Edits to a nanobody against a Streptomyces cupin

The target was a cupin from Streptomyces.

Target sequence: MNIINPSEDRTIKTASAVMYGLAAPSQGSEQVATWKVSVIDGGESPVHVIDKDQIWMPIAGSFEFTVDGETEQISAGQALVVPAGSVRQFRSTGQPLEALVAMQAGALVSIPGTEGANPIPWAV

Starting nanobody, numbered sequentially: EVQLVESGGGLVQPGRSLTLSCAASGFTLSTIIMGWYRQAPGKQRELVAAIAGSGAYYADSVKGRFTISRDNAKNSIYLQMNSLRPEDTALYYCAAMNYQTLPFYWGQGTQVTVSS

This is the structural model for those sequences.
Amino acid sequence: MNIINPSEDRTIKTASAVMYGLAAPSQGSEQVATWKVSVIDGGESPVHVIDKDQIWMPIAGSFEFTVDGETEQISAGQALVVPAGSVRQFRSTGQPLEALVAMQAGALVSIPGTEGANPIPWAV
Amino acid sequence: EVQLVESGGGLVQPGRSLTLSCAASGFTLSTIIMGWYRQAPGKQRELVAAIAGSGAYYADSVKGRFTISRDNAKNSIYLQMNSLRPEDTALYYCAAMNYQTLPFYWGQGTQVTVSS
């Protein structure tokens, strides 16, 4: 049994959000990674692809997700499946924004039109 | 501006070990995802290992045998490859990205050949 607390060395600030790593292989979860995300008002992710399904569960505020050219809003109490291989981008639509995210461990992120894929640093 | 220089490749017998090194310049390692890719003849380039924050990723084919590490003072990453197999034969590339901008930078590659 592992109780995981957020820690500074597993908290990553991106251009659009702060990612608080939770479950991950480094924390004893070999199959599933989870994290909390906090997004500033108007924060916007890069356009990217991830090779595993992701589930986004807002707990405060709302997110706007574009997935393969279709845009939807999700808000607290809902869950969004972002399928593996889809081209996605999210943006906040109000503040403060917080969500829990779950994903299969070992997922890789890539940028359309570029070569290579990298792990998600807060989920390893 | 960003430069990645690999070294440490060579010919080794099965079951032996090698250490690959990648020296980086033009950025600070603490803000970068760095990793090792490999490309065998006729195959696509695959991610072998990456270091990100306090954690590391390993491809299933190398888990338990390969270890990636980082030395921020030398601005370098390393790949310790133990229990090498013929199927590990490939051109090994160091790669880096700034996770805030997600660009990819590649080295020129260093050859690893595992053969009797």

All structures and outcomes below are computed predictions rather than measurements, and real binding may differ.

The starting nanobody served as the initial reference. The first design, Y99G in CDR3, was predicted to bind far more weakly. Y99 had rested against target I12, T14 and P121, and the glycine variant could not be placed reliably on the target. Removing the ring probably left this largely nonpolar patch uncovered.

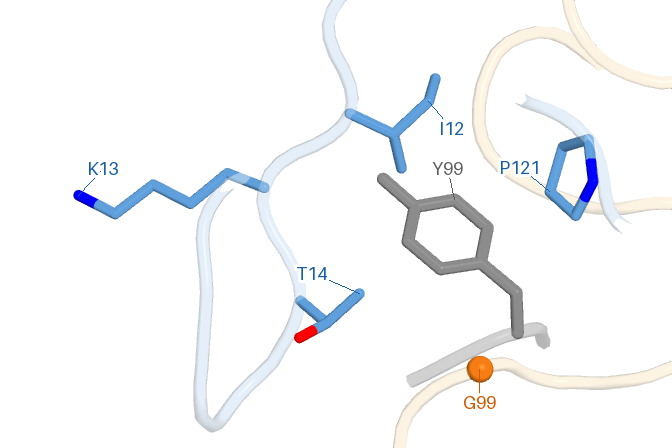
Y99G laid onto the reference pose near target I12, K13, T14 and P121, with the old side chain gray, the new residue orange and the target blue. Here and below, any dashes link polar atoms that lie close in one sampled model; the text goes by what most predictions agree on, which may be fewer bonds.

G55P, in CDR2, gave a design expected to bind more weakly. G55 had only grazed target V124, and the variant had no dependable pose. With so little contact to lose, the likelier cause was proline's restriction of the loop backbone.

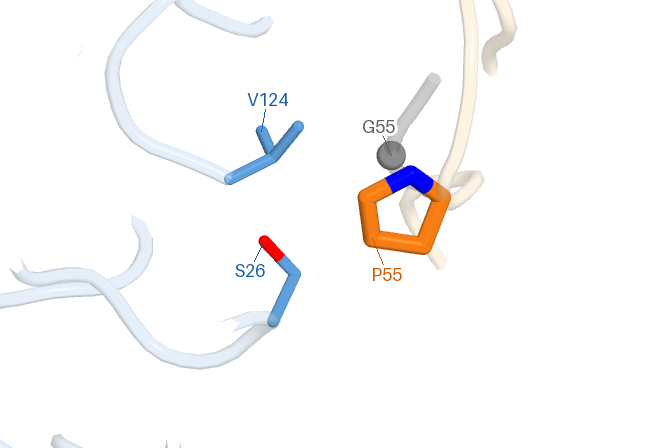
G55P beside target S26 and V124.

With I33E in CDR1 and Y99M together, the nanobody was predicted to bind much more weakly. I33 had lain against target P119 and P121, the latter shared with binder Y99, and the variant's placement was uncertain. A charge against the proline rings or the loss of the aromatic ring could each have been responsible.

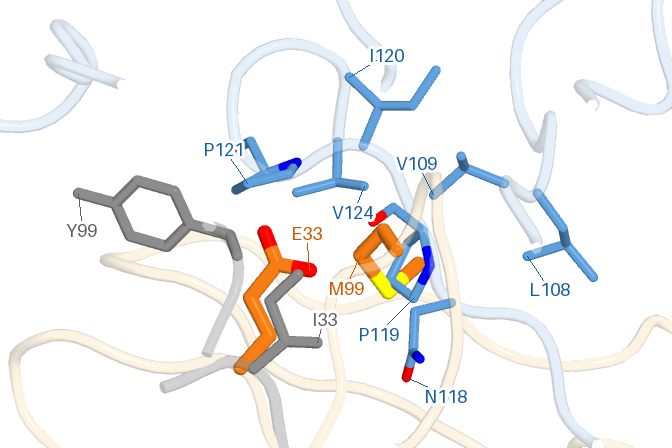
I33E and Y99M laid onto the reference pose near target N118, P119 and P121.

The CDR3 pair P103L and F104N was predicted to bind more tightly and became the reference. F104 had lain along target G116, A117 and N118, whereas N104 hydrogen-bonded to N118 and the backbone of E115. L103 lightly touched target T114, where proline had made no consistent contact, and binder Y37 gained a hydrogen bond to target N118. A small amide may suit this loop's exposed polar groups better than a phenyl ring, although neither edit was tested alone.

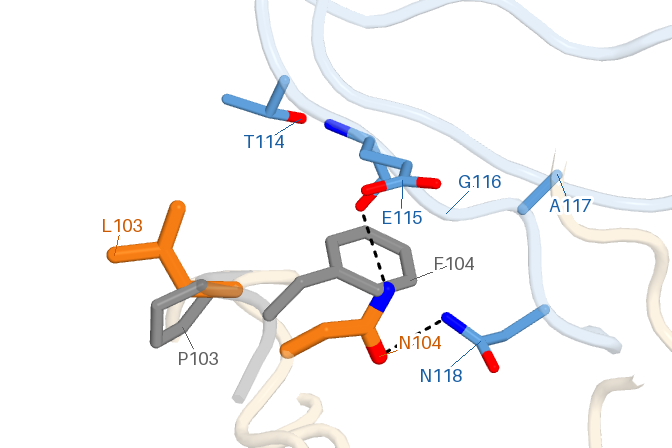
P103L and F104N along the target loop from T114 to N118.

A design combining Y57R in CDR2 with Y99F was expected to bind far more weakly. Y57 had covered target G106, L108 and P119; R57 kept only G106, adding a hydrogen bond to its backbone. Binder L47 also lost target L108. Because F99 retained the contacts with target I12 and P121, reduced packing around position 57 was a plausible cause, though the missing hydroxyl at 99 may also have mattered.

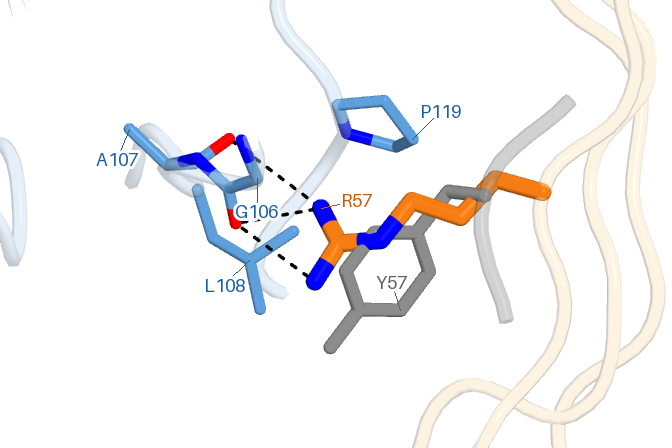
Y57R with target G106, A107, L108 and P119.

I33V left predicted binding about the same and was not retained. Valine reached target P119 and P121 as isoleucine had, suggesting that a slightly smaller aliphatic side chain was enough to cover the prolines.

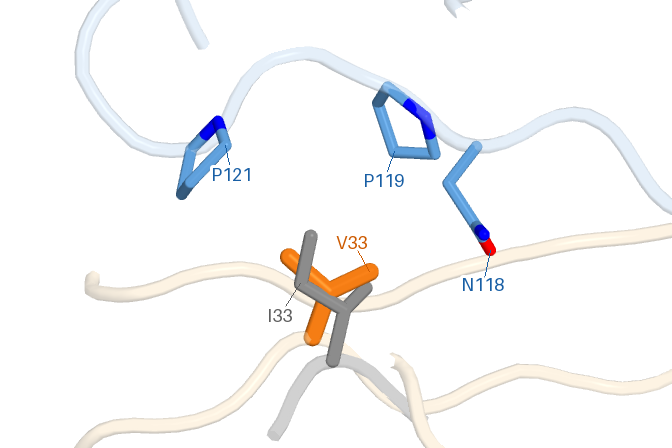
I33V beside target N118, P119 and P121.

Pairing S54Y in CDR2 with M97K in CDR3 produced a design predicted to bind more weakly. S54 had scarcely reached target D9 and S26, while Y54 met R10, W122 and V124 and hydrogen-bonded to the P121 backbone. K97 stayed against target N118, but binder N104 lost its hydrogen bond to that residue. The cost of placing a charge there may have outweighed the tyrosine's added contacts.

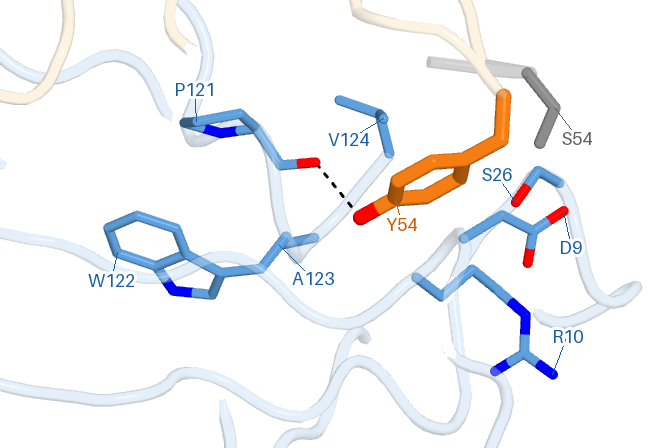
S54Y among target D9, R10, S26, P121, W122 and V124.

The design with I32V in CDR1 was predicted to bind more tightly, and the edit was carried forward. Neither side chain contacted the target consistently, so direct contacts did not explain the result. Elsewhere, binder M97 gained target P121 and binder Q100 settled against target A15, while binder L102 lost target V109, possibly reflecting a small shift of the loops.

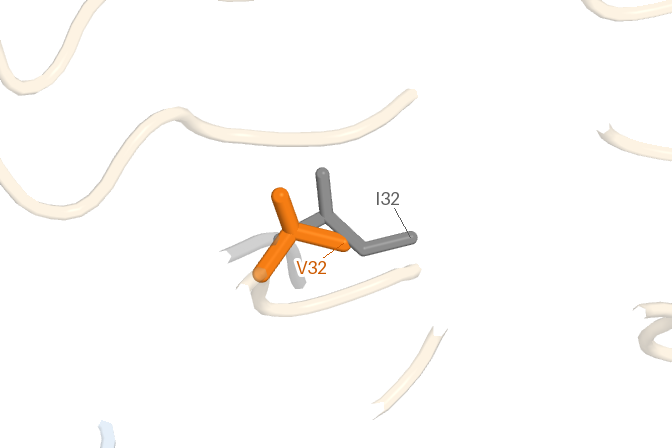
I32V, with no target residue close enough to be drawn.

I33N with N104Y was expected to bind far more weakly than this new reference. N33 traded packing on target P119 and P121 for contact with N118 and hydrogen bonds to it and the P119 backbone. Y104 lay on target G116 and A117 and bonded to the backbone of A117 and N118, while binder L103 lost target I111 and T114. The new hydrogen bonds apparently did not repay the lost nonpolar contact.

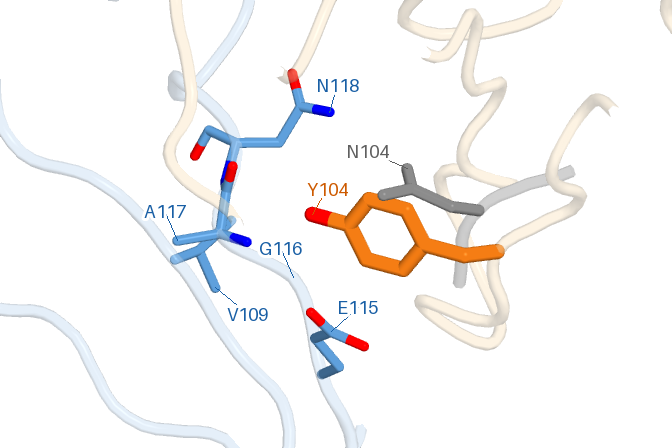
N104Y near target E115, G116, A117 and N118.

When L102E and L103E were introduced in CDR3, the design was predicted to bind much more weakly. L102 had contacted target P46, H48 and I111, and L103 had contacted target I111 and T114. E102 kept only P46, and E103 had no lasting partner. Carboxylates are costly to remove from water and probably fitted this mostly nonpolar surface poorly.

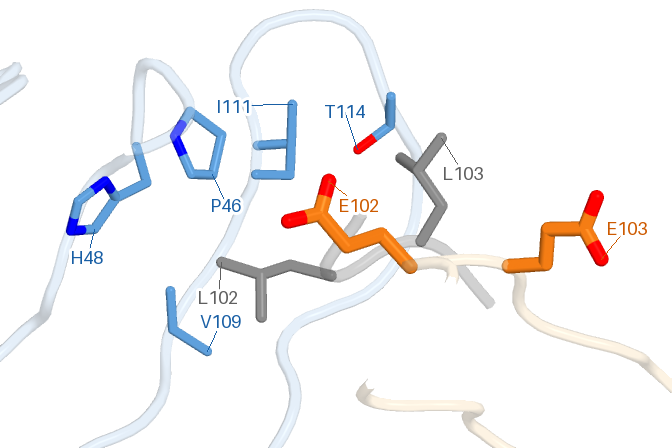
L102E and L103E with target P46, H48, V109, I111 and T114.

G55Y made no appreciable difference to predicted binding, and the reference stood. Glycine had only brushed target S26 and V124, whereas tyrosine lay against P25, P119 and V124. However, binder A52 lost target P121 and binder Y57 lost target G106, so gains and losses may have cancelled.

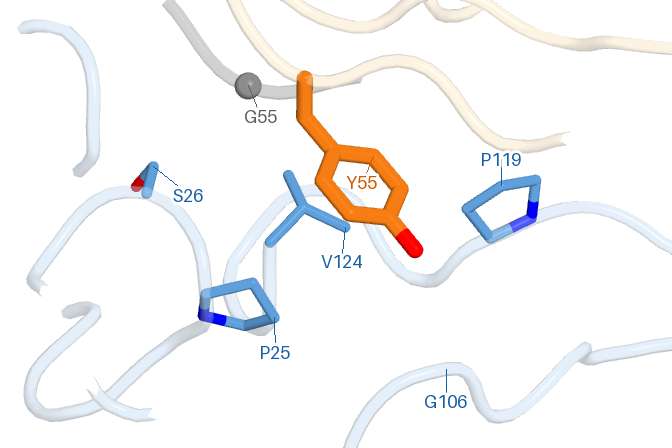
G55Y near target P25, S26, G106, P119 and V124.

The CDR2 edits A52M and G55A yielded a design expected to bind more weakly. M52 touched target P121, as alanine had, and A55 rested on target V124, while binder W106 lost target E115. These contacts offered no clear explanation, although the longer methionine may have been hard to accommodate.

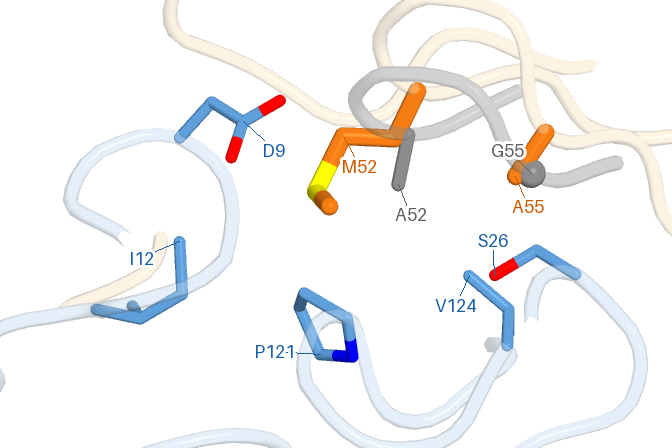
A52M and G55A with target D9, I12, S26, P121 and V124.

Carrying Y57M and the CDR3 edit Q100K, the nanobody was predicted to bind far more weakly. M57 kept target G106 and P119 but lost L108. Q100 had hydrogen-bonded to the backbone of target K13 and A15 and lain against T14 and A15; K100 merely touched A15. Both the lost ring and the lost backbone bonds could have contributed.

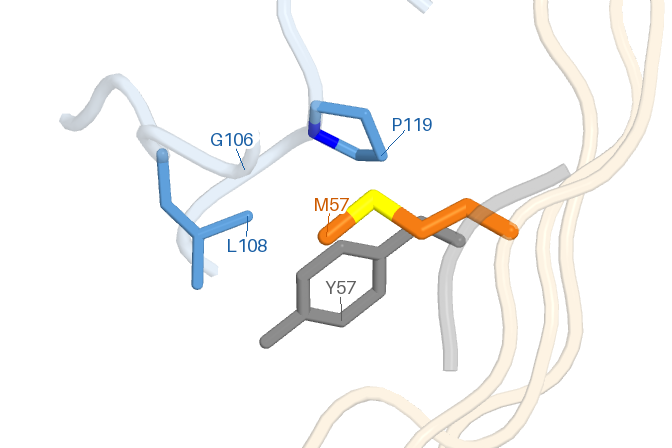
Y57M beside target G106, L108 and P119.

A design with M97V and Q100S was expected to bind more weakly. V97 kept target N118 but no longer reached P121. S100 preserved the contact and backbone hydrogen bond with target A15 but gave up K13 and T14. Shortening both side chains at once may have removed too much contact.

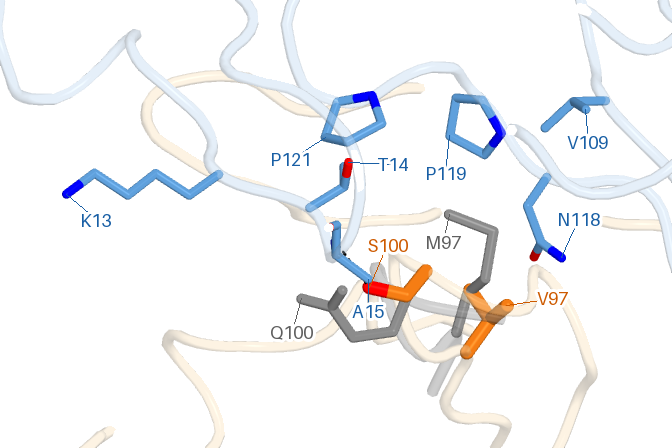
M97V and Q100S with target K13, T14, A15, N118 and P121.

With I33L and Q100N, the design was predicted to bind more tightly, and both edits were kept. L33 held target P119 and P121 and also reached N118. N100, like serine before it, kept only the contact and backbone bond with target A15, and binder L47 lost target L108. The leucine's wider reach was a possible source of the gain, but the edits were not tested separately.

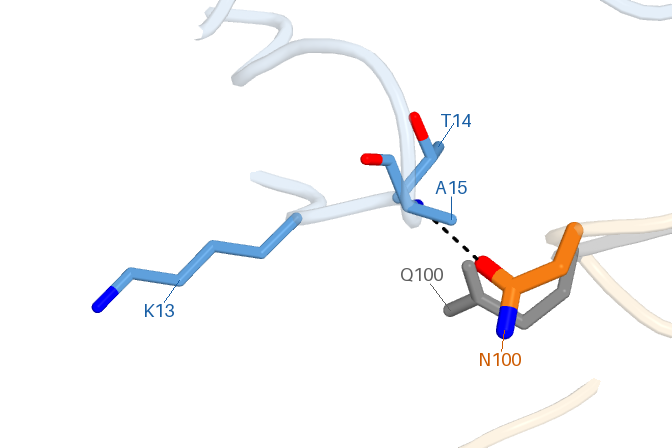
Q100N beside target K13, T14 and A15.

The Y57W design was predicted to bind about as tightly as the reference and did not replace it. Tryptophan covered the same target residues, G106, L108 and P119, and added a hydrogen bond to the G106 backbone. Either aromatic side chain appeared to serve, with little benefit from the extra bond.

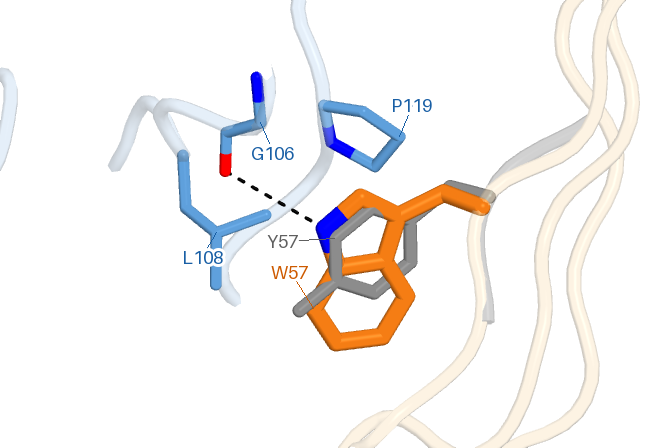
Y57W with target G106, L108 and P119.

The best design overall carried I32V, I33L, Q100N, P103L and F104N. It was predicted to bind far more tightly than the starting nanobody, and its interface was modelled with confidence.

Final sequence: EVQLVESGGGLVQPGRSLTLSCAASGFTLSTVLMGWYRQAPGKQRELVAAIAGSGAYYADSVKGRFTISRDNAKNSIYLQMNSLRPEDTALYYCAAMNYNTLLNYWGQGTQVTVSS

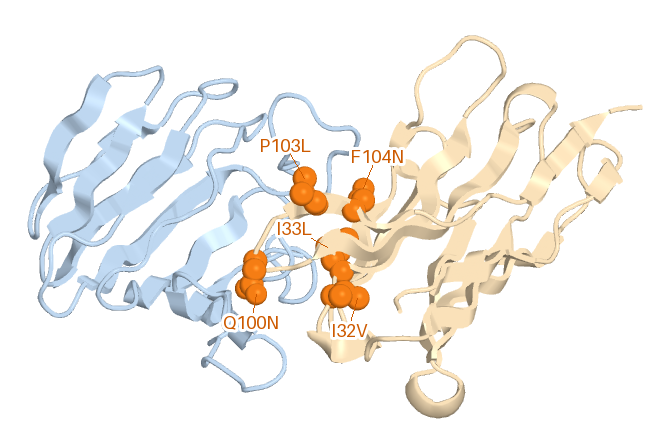
The final complex, with the target pale blue, the binder pale orange and the side chains that differ from the start as orange spheres.

Taken together, the predictions favored nonpolar cover around target P119 and P121. On the binder, this meant an aliphatic residue at 33, tyrosine at 99 and a large aromatic residue at 57, supported by A50, A52 and M97. Leucines at binder 102 and 103 suited the patch formed by target P46, H48, I111 and T114, and valine was preferred to isoleucine at binder 32 despite making no steady contact. Polar groups were favored where the target offered partners: binder N104 and Y37 hydrogen-bonded to target N118, framework R45 formed a salt bridge with target E115, and a neutral amide at binder 100 bonded to the backbone of target A15.

The predictions disfavored glycine at binder 99 and proline at 55. On the less direct evidence of paired edits, they also argued against polar residues at 33, nonaromatic residues at 57, and charges at 97, 100, 102 or 103. Designs that gained hydrogen bonds while giving up the packing of 33 or 57 on the target's prolines were predicted to bind much more weakly.